# A nanobody against a SnoaL-like protein

The target was a SnoaL-like domain-containing protein from Roseobacteraceae, possibly a single domain of it. Its site comprised helices, nearby loops and an arginine on a strand.

Target sequence: MTDTKSQSEAERVVRTFLAALEARDLDTARALTGPGFEMRFPGTGAMTDFAELMDWAAGRYRRVGKTIDAVESFADEAKSVVYTRGTLAGDWPDGTPFDGIRFIDRFEIVDGRITDQQVWNDLAEMRAARPAEVQA

Starting nanobody: QVQLQESGGGLVQAGGSLRLSCAGSGRTFSNYFMAWFRQAPGKEREFVSSIDFSGSSKVYRDSVKGRFTIARDNAANAVYLQMNSLKPEDTAVYYCAAIDLDDPKPYWGQGTQVTVSS

In silico complex, binder last:
């Protein structure tokens, strides 16, 4: 009974992990990962260090938040896979706001811990489409 | 709301053992991941071990795997860290944390000092 909530434990772990990263609570994020954890973001190789991730992110946005529109998951004998999708909103490094950047995250969960994260988003498309406001 | 109190720290010779306890007050919560962190002087706080709601899933940082064992007793509202084969590099303040998957604000204890002399 208590093990069969409408949202799986894997999905709850992923939601908490994403909320922790958004709040820059790296201790909580680390506690939810497992052995061999790797993450890949647009344009990166594999990273294992959240400090490295924060340094990389600082060049892309001043602030970023995720609105999750859907969570979809499945499992096999070895792992759970969780997809989250939605939009990003926040501020560019110059402080101007953005919203509507689409994202997909894919997570692998083994023994209730996140062991892999891959991220796709429209950030490069939206950055390239920004008007050249300084041309005025 | 949960309050956490660590105990069991102290001074021990290298190769020795200590058992840390983390007592929670408030409700017994099956909805908390419990974790141990440690912080040595001048260093960042680092993850040591975590345990899921039921105790069936346990994770350890590589440097303590095989030497430390995390356990929980939900009826006693407590989490333990058995530390064997202690090394001087294990010297740190050890903190217990409770992570609510429905509210990602963690609760922290005040810490207990572990000192391992060579």
């Amino acid at each position: 009974m208590t093990d069969t909530k409408s949202q799986s434990e894997a999905e709850r772990v992923v939601r908490t992990f994403l909320a922790a990263l958004e709040a820059r609570d790296l201790d909580t994020a680390r506690a939810l990962t497992g052995p061999g954890f790797e993450m890949r973001f647009p344009g990166t190789g594999a990273m294992t260090d959240f400090a490295e991730l924060m340094d990389w992110a600082a060049g892309r946005y001043r602030r970023v938040g995720k609105t999750i529109d859907a969570v979809e998951s499945f499992a096999d004998e070895a792992k759970s896979v969780v997809y989250t999708r939605g939009t990003l909103a926040g501020d560019w490094p110059d402080g101007t706001p953005f919203d509507g950047i689409r994202f997909i995250d894919r997570f692998e969960i083994v023994d209730g811990r996140i062991t892999d994260q891959q991220v796709w988003n429209d950030l490069a498309e939206m950055r390239a489409a920004r008007p050249a406001e300084v041309q005025a | 709301q949960v309050q956490l109190q660590e105990s069991g720290g102290g001074l021990v010779q290298a190769g020795g053992s200590l058992r840390l306890s983390c007592a929670g007050s408030g409700r017994t919560f099956s909805n908390y991941f419990m974790a141990w962190f440690r912080q040595a002087p001048g260093k960042e706080r680092e993850f040591v071990s975590s345990i899921d709601f039921s105790g069936s899933s346990k994770v350890y940082r590589d440097s303590v795997k095989g030497r430390f064992t995390i356990a929980r007793d939900n009826a006693a509202n407590a989490v333990y860290l058995q530390m064997n084969s202690l090394k001087p590099e294990d010297t740190a303040v050890y903190y217990c944390a409770a992570i609510d998957l429905d509210d990602p604000k963690p609760y922290w204890g005040q810490g207990t000092q572990v000192t391992v002399s060579s």

All structures and binding effects were computed, and would need testing by experiment. Numbering runs sequentially along each chain rather than by an antibody scheme.

In the starting model, the binder's CDR1 and CDR2 loops met target Arg113, CDR3 lay along the helix bearing target Arg12 and Thr16, and the framework contacted target Asp27, Arg30 and Ala31.

## Around target Arg113

The first mutant combined S50G and I51L in CDR2, and predicted binding worsened greatly. Binder Ser50 had hydrogen-bonded to target Arg113 and the backbone of Ala31, whereas binder Ile51 only grazed that arginine. The mutant could not be placed reliably. Losing the serine hydroxyl was a plausible cause, though the substitutions were not separated.

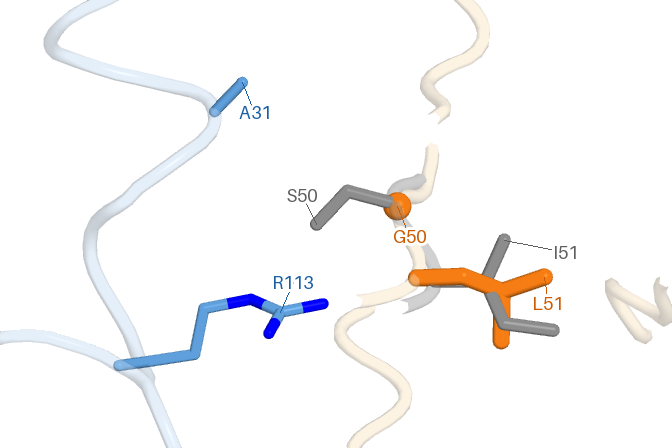
S50G and I51L overlaid on the earlier pose near target Ala31 and Arg113, with old side chains gray, new ones orange and target residues blue. Each close-up shows one of several predicted models, with close polar atoms joined by dashes; the discussion ignores those that don't recur across predictions.

When the binder took on F33W and P104S, the predicted result was improved binding. In CDR1, Trp33 kept phenylalanine's contacts with target Leu32 and Arg113 and also reached Val13, suggesting that the larger ring covered more nonpolar surface. In CDR3, Pro104 had rested on target Ala19, while serine only brushed Thr16, Ala19 and Asp25. Binder Ser57 also gained packing against target Asp111. Both substitutions were carried forward.

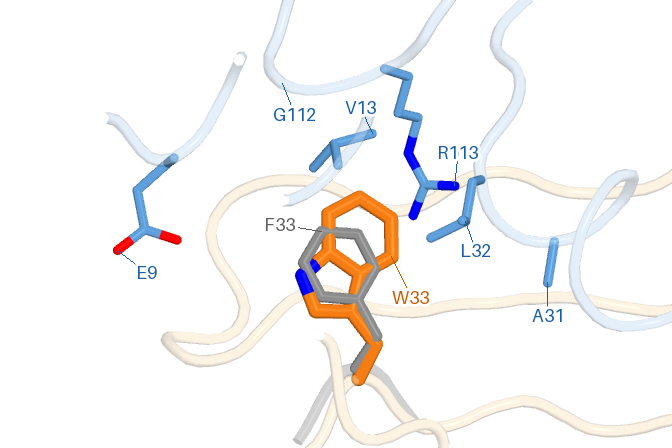
F33W beside target Val13, Leu32 and Arg113.

Predicted binding after S50G and I99E was far worse than that of the best design so far, with no dependable pose. The binder again lost its Ser50 hydroxyl, and Ile99, which had lain against target Thr28, became charged. Burying a carboxylate is costly, so either change could have hurt.

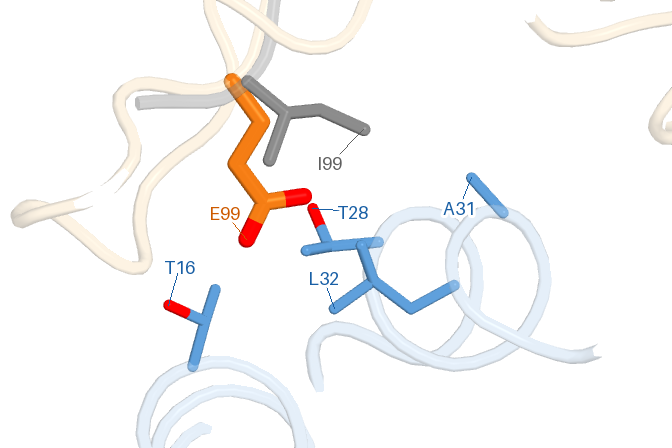
I99E overlaid on the earlier pose near target Thr16, Thr28 and Leu32.

## The target helices and neighboring loops

The next mutant carried D100E and L101I, and modelled binding fell sharply. Binder Leu101 had packed against target Arg12 and Thr16, its backbone hydrogen-bonding to the latter, which binder Asp100 scarcely touched. No reliable pose emerged. Isoleucine branches nearer the backbone than leucine, so even this conservative exchange may have disturbed the loop's fit.

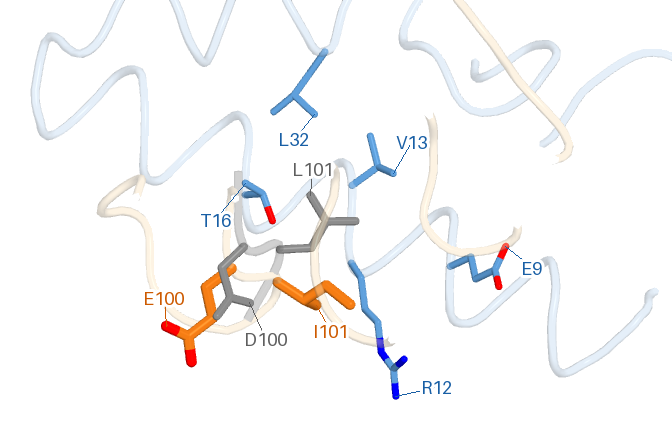
D100E and L101I beside target Arg12, Val13 and Thr16.

Giving the binder A35Y and S50W brought a large predicted loss. Binder Ala35 had lightly touched target Ala31, whose backbone accepted a hydrogen bond from binder Ser50. The mutant bound in a different orientation, with Tyr35 hydrogen-bonding to the backbone of target Gly112 and Trp50 lying against target Asp111 and Gly112. The original arrangement probably lacked room for two large rings.

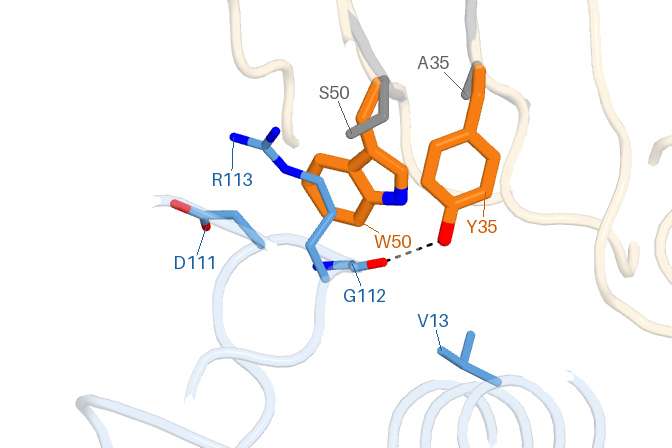
A35Y and S50W near target Asp111, Gly112 and Arg113, with the earlier binder overlaid on the mutant.

After F53S and L101P, computed binding was far below that of the best design so far, and the pose was uncertain. Serine removed the binder ring that had contacted target Glu9. Proline replaced the leucine against target Arg12 and Thr16, and its constrained backbone, which lacks an amide hydrogen, may have disrupted the hydrogen bond there.

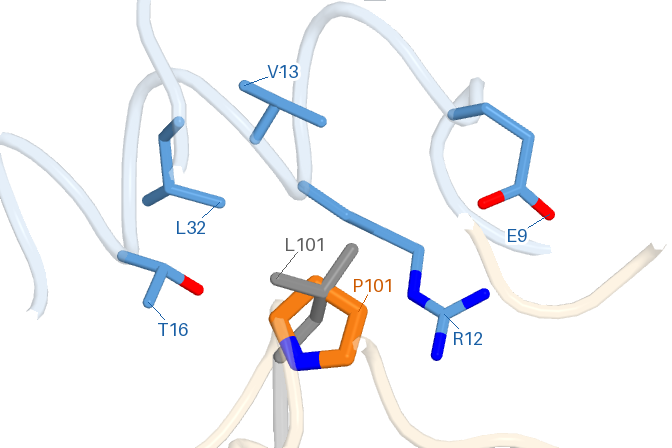
L101P overlaid on the earlier pose near target Arg12, Val13 and Thr16.

Another mutant paired K58T with S104K, and predicted binding improved. Where binder Ser104 had made only glancing contacts, lysine lay against target Arg15, Thr16 and Ala19, perhaps because its long methylene chain could stretch along the helix. Binder position 58 just brushed target Arg113 before and after. The contacts pointed toward Lys104 without isolating it, and both substitutions were kept.

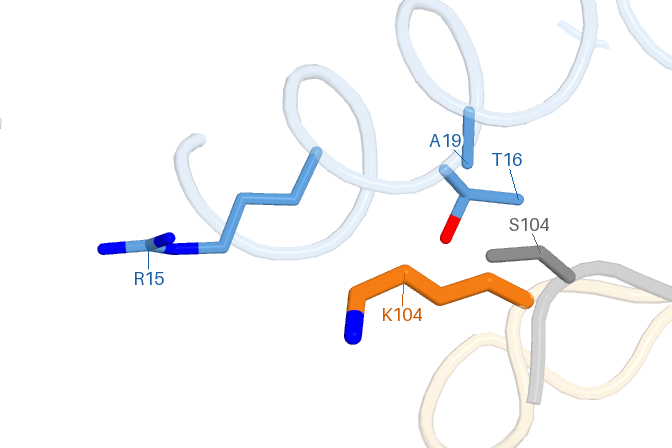
S104K beside target Arg15, Thr16 and Ala19.

## The CDR2 and CDR3 contacts

With F53M and S57A in the binder, the result was a steep predicted loss. Binder Ser57 had hydrogen-bonded to target Arg113 and the backbone of Asp111, while binder Phe53 by now only skimmed target Glu9 and Arg12. The missing hydroxyl seemed the likelier cause, although no trustworthy pose confirmed this.

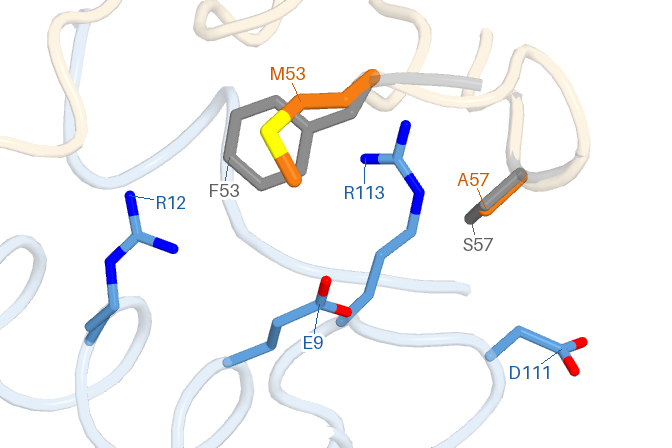
F53M and S57A overlaid on the earlier pose near target Glu9, Arg12, Asp111 and Arg113.

Expected binding after D52S and I99L was much poorer than that of the best design so far. Binder Asp52 had made little contact with target Arg113, and binder Ile99 had rested on target Thr28. Leucine's different branching may have fitted badly, but without a reliable pose the contacts did not explain so large a loss.

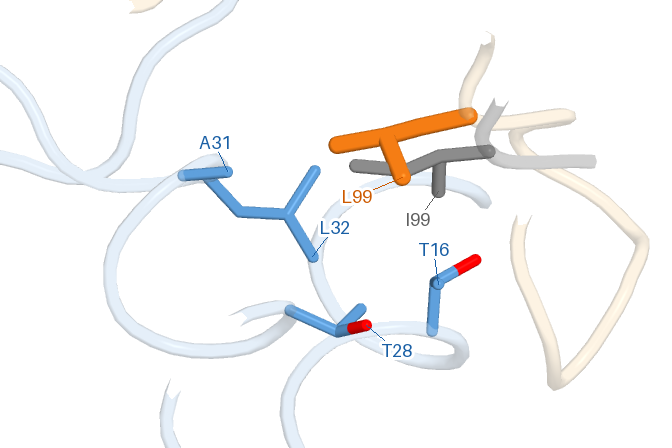
I99L beside target Thr16, Thr28 and Leu32.

The S57G and L101R mutant came next, and predicted binding dropped heavily. The binder sat differently: Gly57 kept no consistent contact, and Arg101 merely grazed target Glu38. Glycine lacked the hydroxyl for the site at target Asp111 and Arg113, and arginine in leucine's place would have brought positive charge near target Arg12. Either might have dislodged the binder.

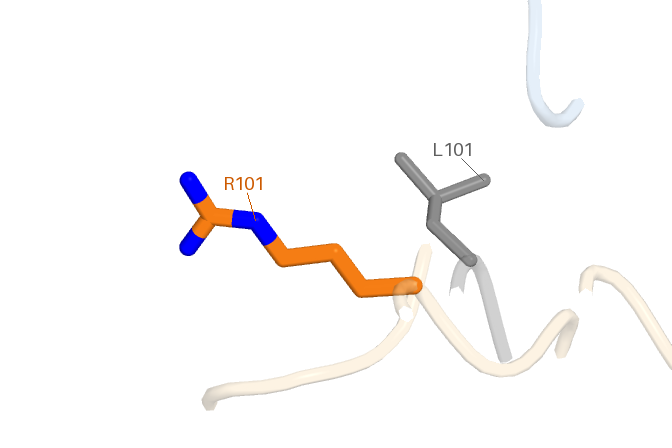
L101R, with the earlier binder overlaid on the mutant.

Introducing S50G and P106N produced a large computed loss and no convincing pose. Binder Pro106 had only lightly touched target Asp25 and Thr28. Glycine at binder position 50 had now fared badly with three different partners, strengthening the inference that the serine mattered.

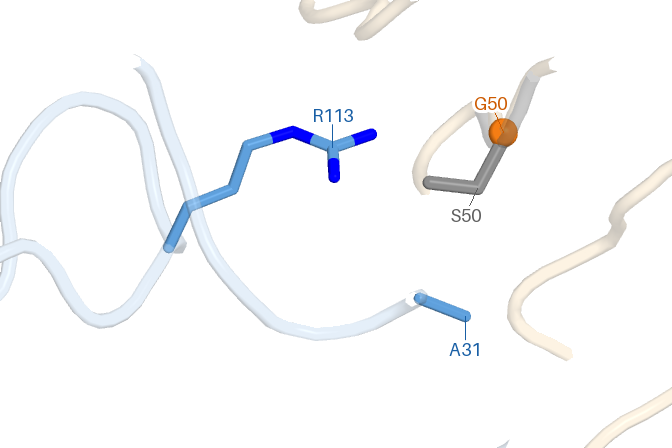
S50G overlaid on the earlier pose near target Ala31 and Arg113.

After F53W and P106S, modelled binding was worse than that of the best design so far. Both positions gained contact: Trp53 leaned on target Arg12, and Ser106 hydrogen-bonded to target Asp25. However, the pose shifted. Binder Trp33 traded target Gly112 and Arg113 for Thr16 and Thr28, binder Ile99 gained target Thr16, and framework Phe47 lost target Arg30. The losses apparently outweighed the gains.

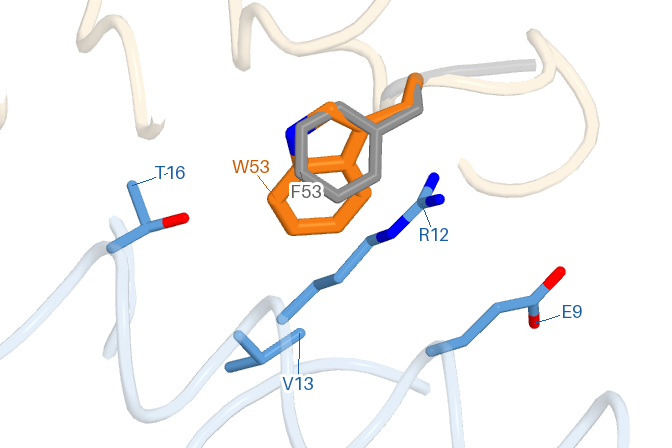
F53W near target Glu9 and Arg12, with the earlier binder overlaid on the mutant.

The following mutant held L101Q and K104D, and predicted binding worsened greatly, leaving the pose unresolved. Glutamine put a polar amide where leucine had contacted target Arg12, Val13 and Thr16. Aspartate reversed lysine's charge and lacked its reach toward target Arg15 and Ala19. Both plausibly weakened packing along this helix.

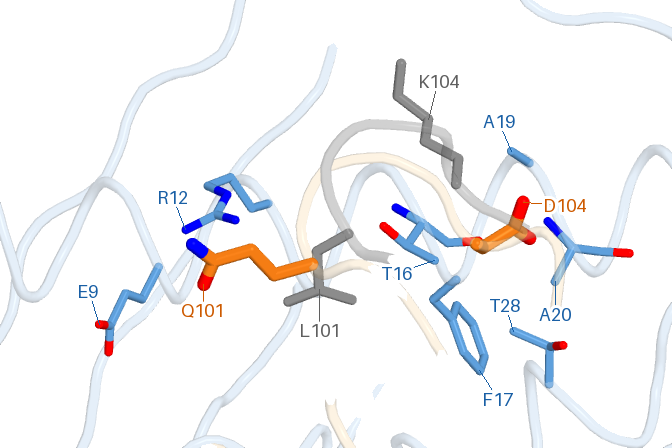
L101Q and K104D overlaid on the earlier pose near target Arg12, Thr16 and Ala19.

When the binder took on L101V and D102T, the result was a severe predicted loss. Valine was shorter than leucine, and neutral threonine could not preserve the salt bridge from binder Asp102 to target Arg12. No dependable pose was found, but both changes probably loosened the hold on that arginine.

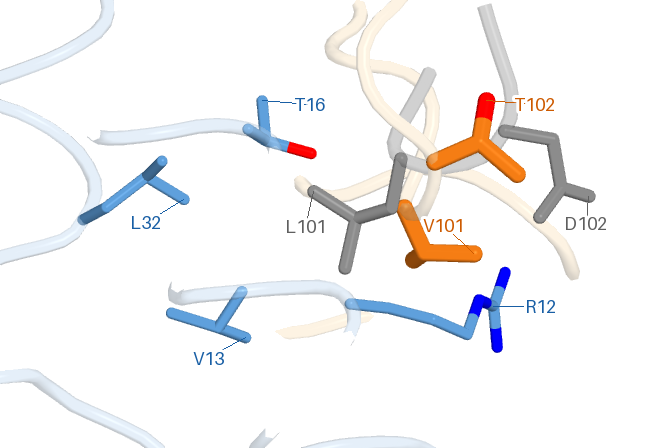
L101V and D102T overlaid on the earlier pose near target Arg12, Val13 and Thr16.

## Around target Asp111 and Thr28

Computed binding after A35M and S57Y was far worse than that of the best design so far, with no reliable placement. Methionine added bulk near target Ala31, while tyrosine's hydroxyl probably lay too far out to reproduce serine's bonding at target Asp111 and Arg113.

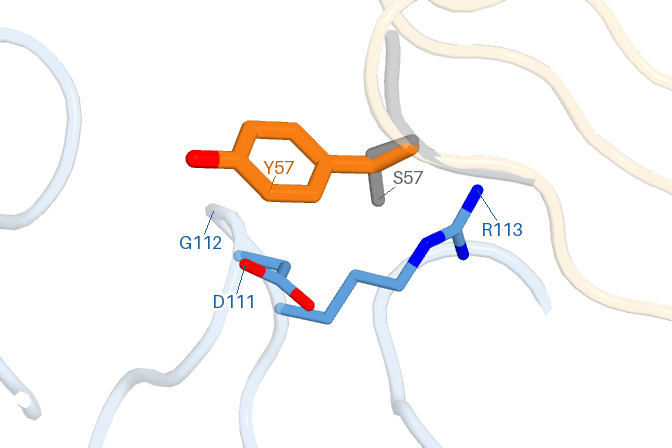
S57Y overlaid on the earlier pose near target Asp111, Gly112 and Arg113.

A further mutant combined F29L and P106T, and predicted binding improved. Binder Thr106 hydrogen-bonded to target Thr28, which proline had only brushed. Binder position 29 had no consistent target contact before or after, though an indirect effect remained possible. Elsewhere, binder Phe53 gained packing on target Arg12, and binder Leu101 lost it on target Val13. Both substitutions were kept.

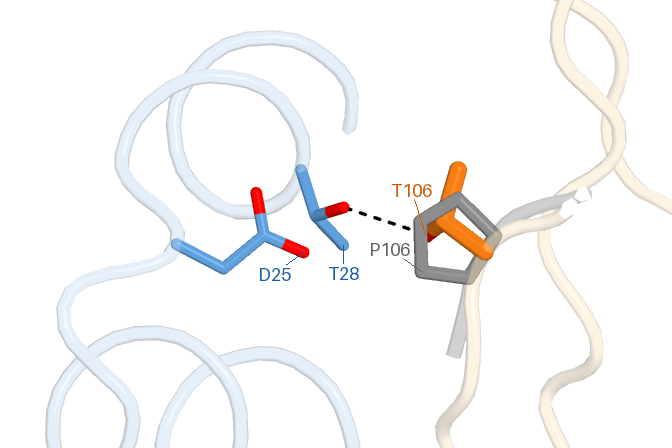
P106T beside target Asp25 and Thr28.

## The whole interface

The best design overall carried F29L, F33W, K58T, P104K and P106T. It was predicted to bind far better than the start, with a confidently modelled interface.

Final sequence: QVQLQESGGGLVQAGGSLRLSCAGSGRTLSNYWMAWFRQAPGKEREFVSSIDFSGSSTVYRDSVKGRFTIARDNAANAVYLQMNSLKPEDTAVYYCAAIDLDDKKTYWGQGTQVTVSS

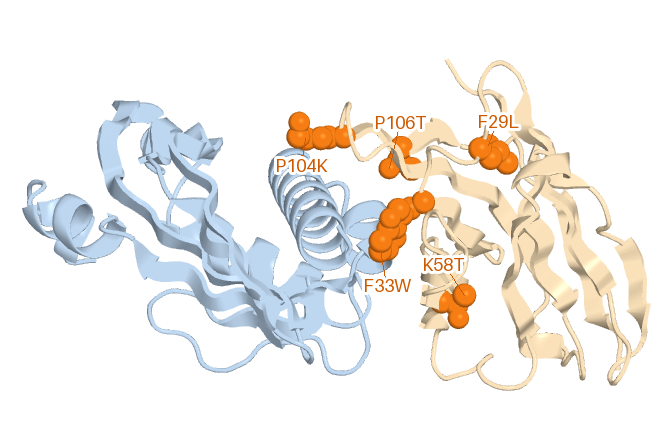
The final complex, with the target pale blue, the binder pale orange and side chains that differ from the start as orange spheres.

Because substitutions came in pairs, preferences at single positions remained inferences. The predictions favored small hydroxyl-bearing Ser50 and Ser57 around target Arg113, nonpolar Leu101 against target Arg12 and Thr16, and Ile99 on target Thr28. The best design also retained salt bridges from binder Asp102 to target Arg12 and from binder Arg45 to target Asp27, along with packing by framework Phe37, Phe47 and Trp108.

Predicted gains accompanied a larger aromatic at binder position 33, a long lysine at 104 and a threonine at 106 that reached target Thr28. The predictions argued against replacing either serine, enlarging Ala35, exchanging Phe53, or altering Ile99 or Leu101, even to an isomer. They favored added contacts that left the existing pose intact.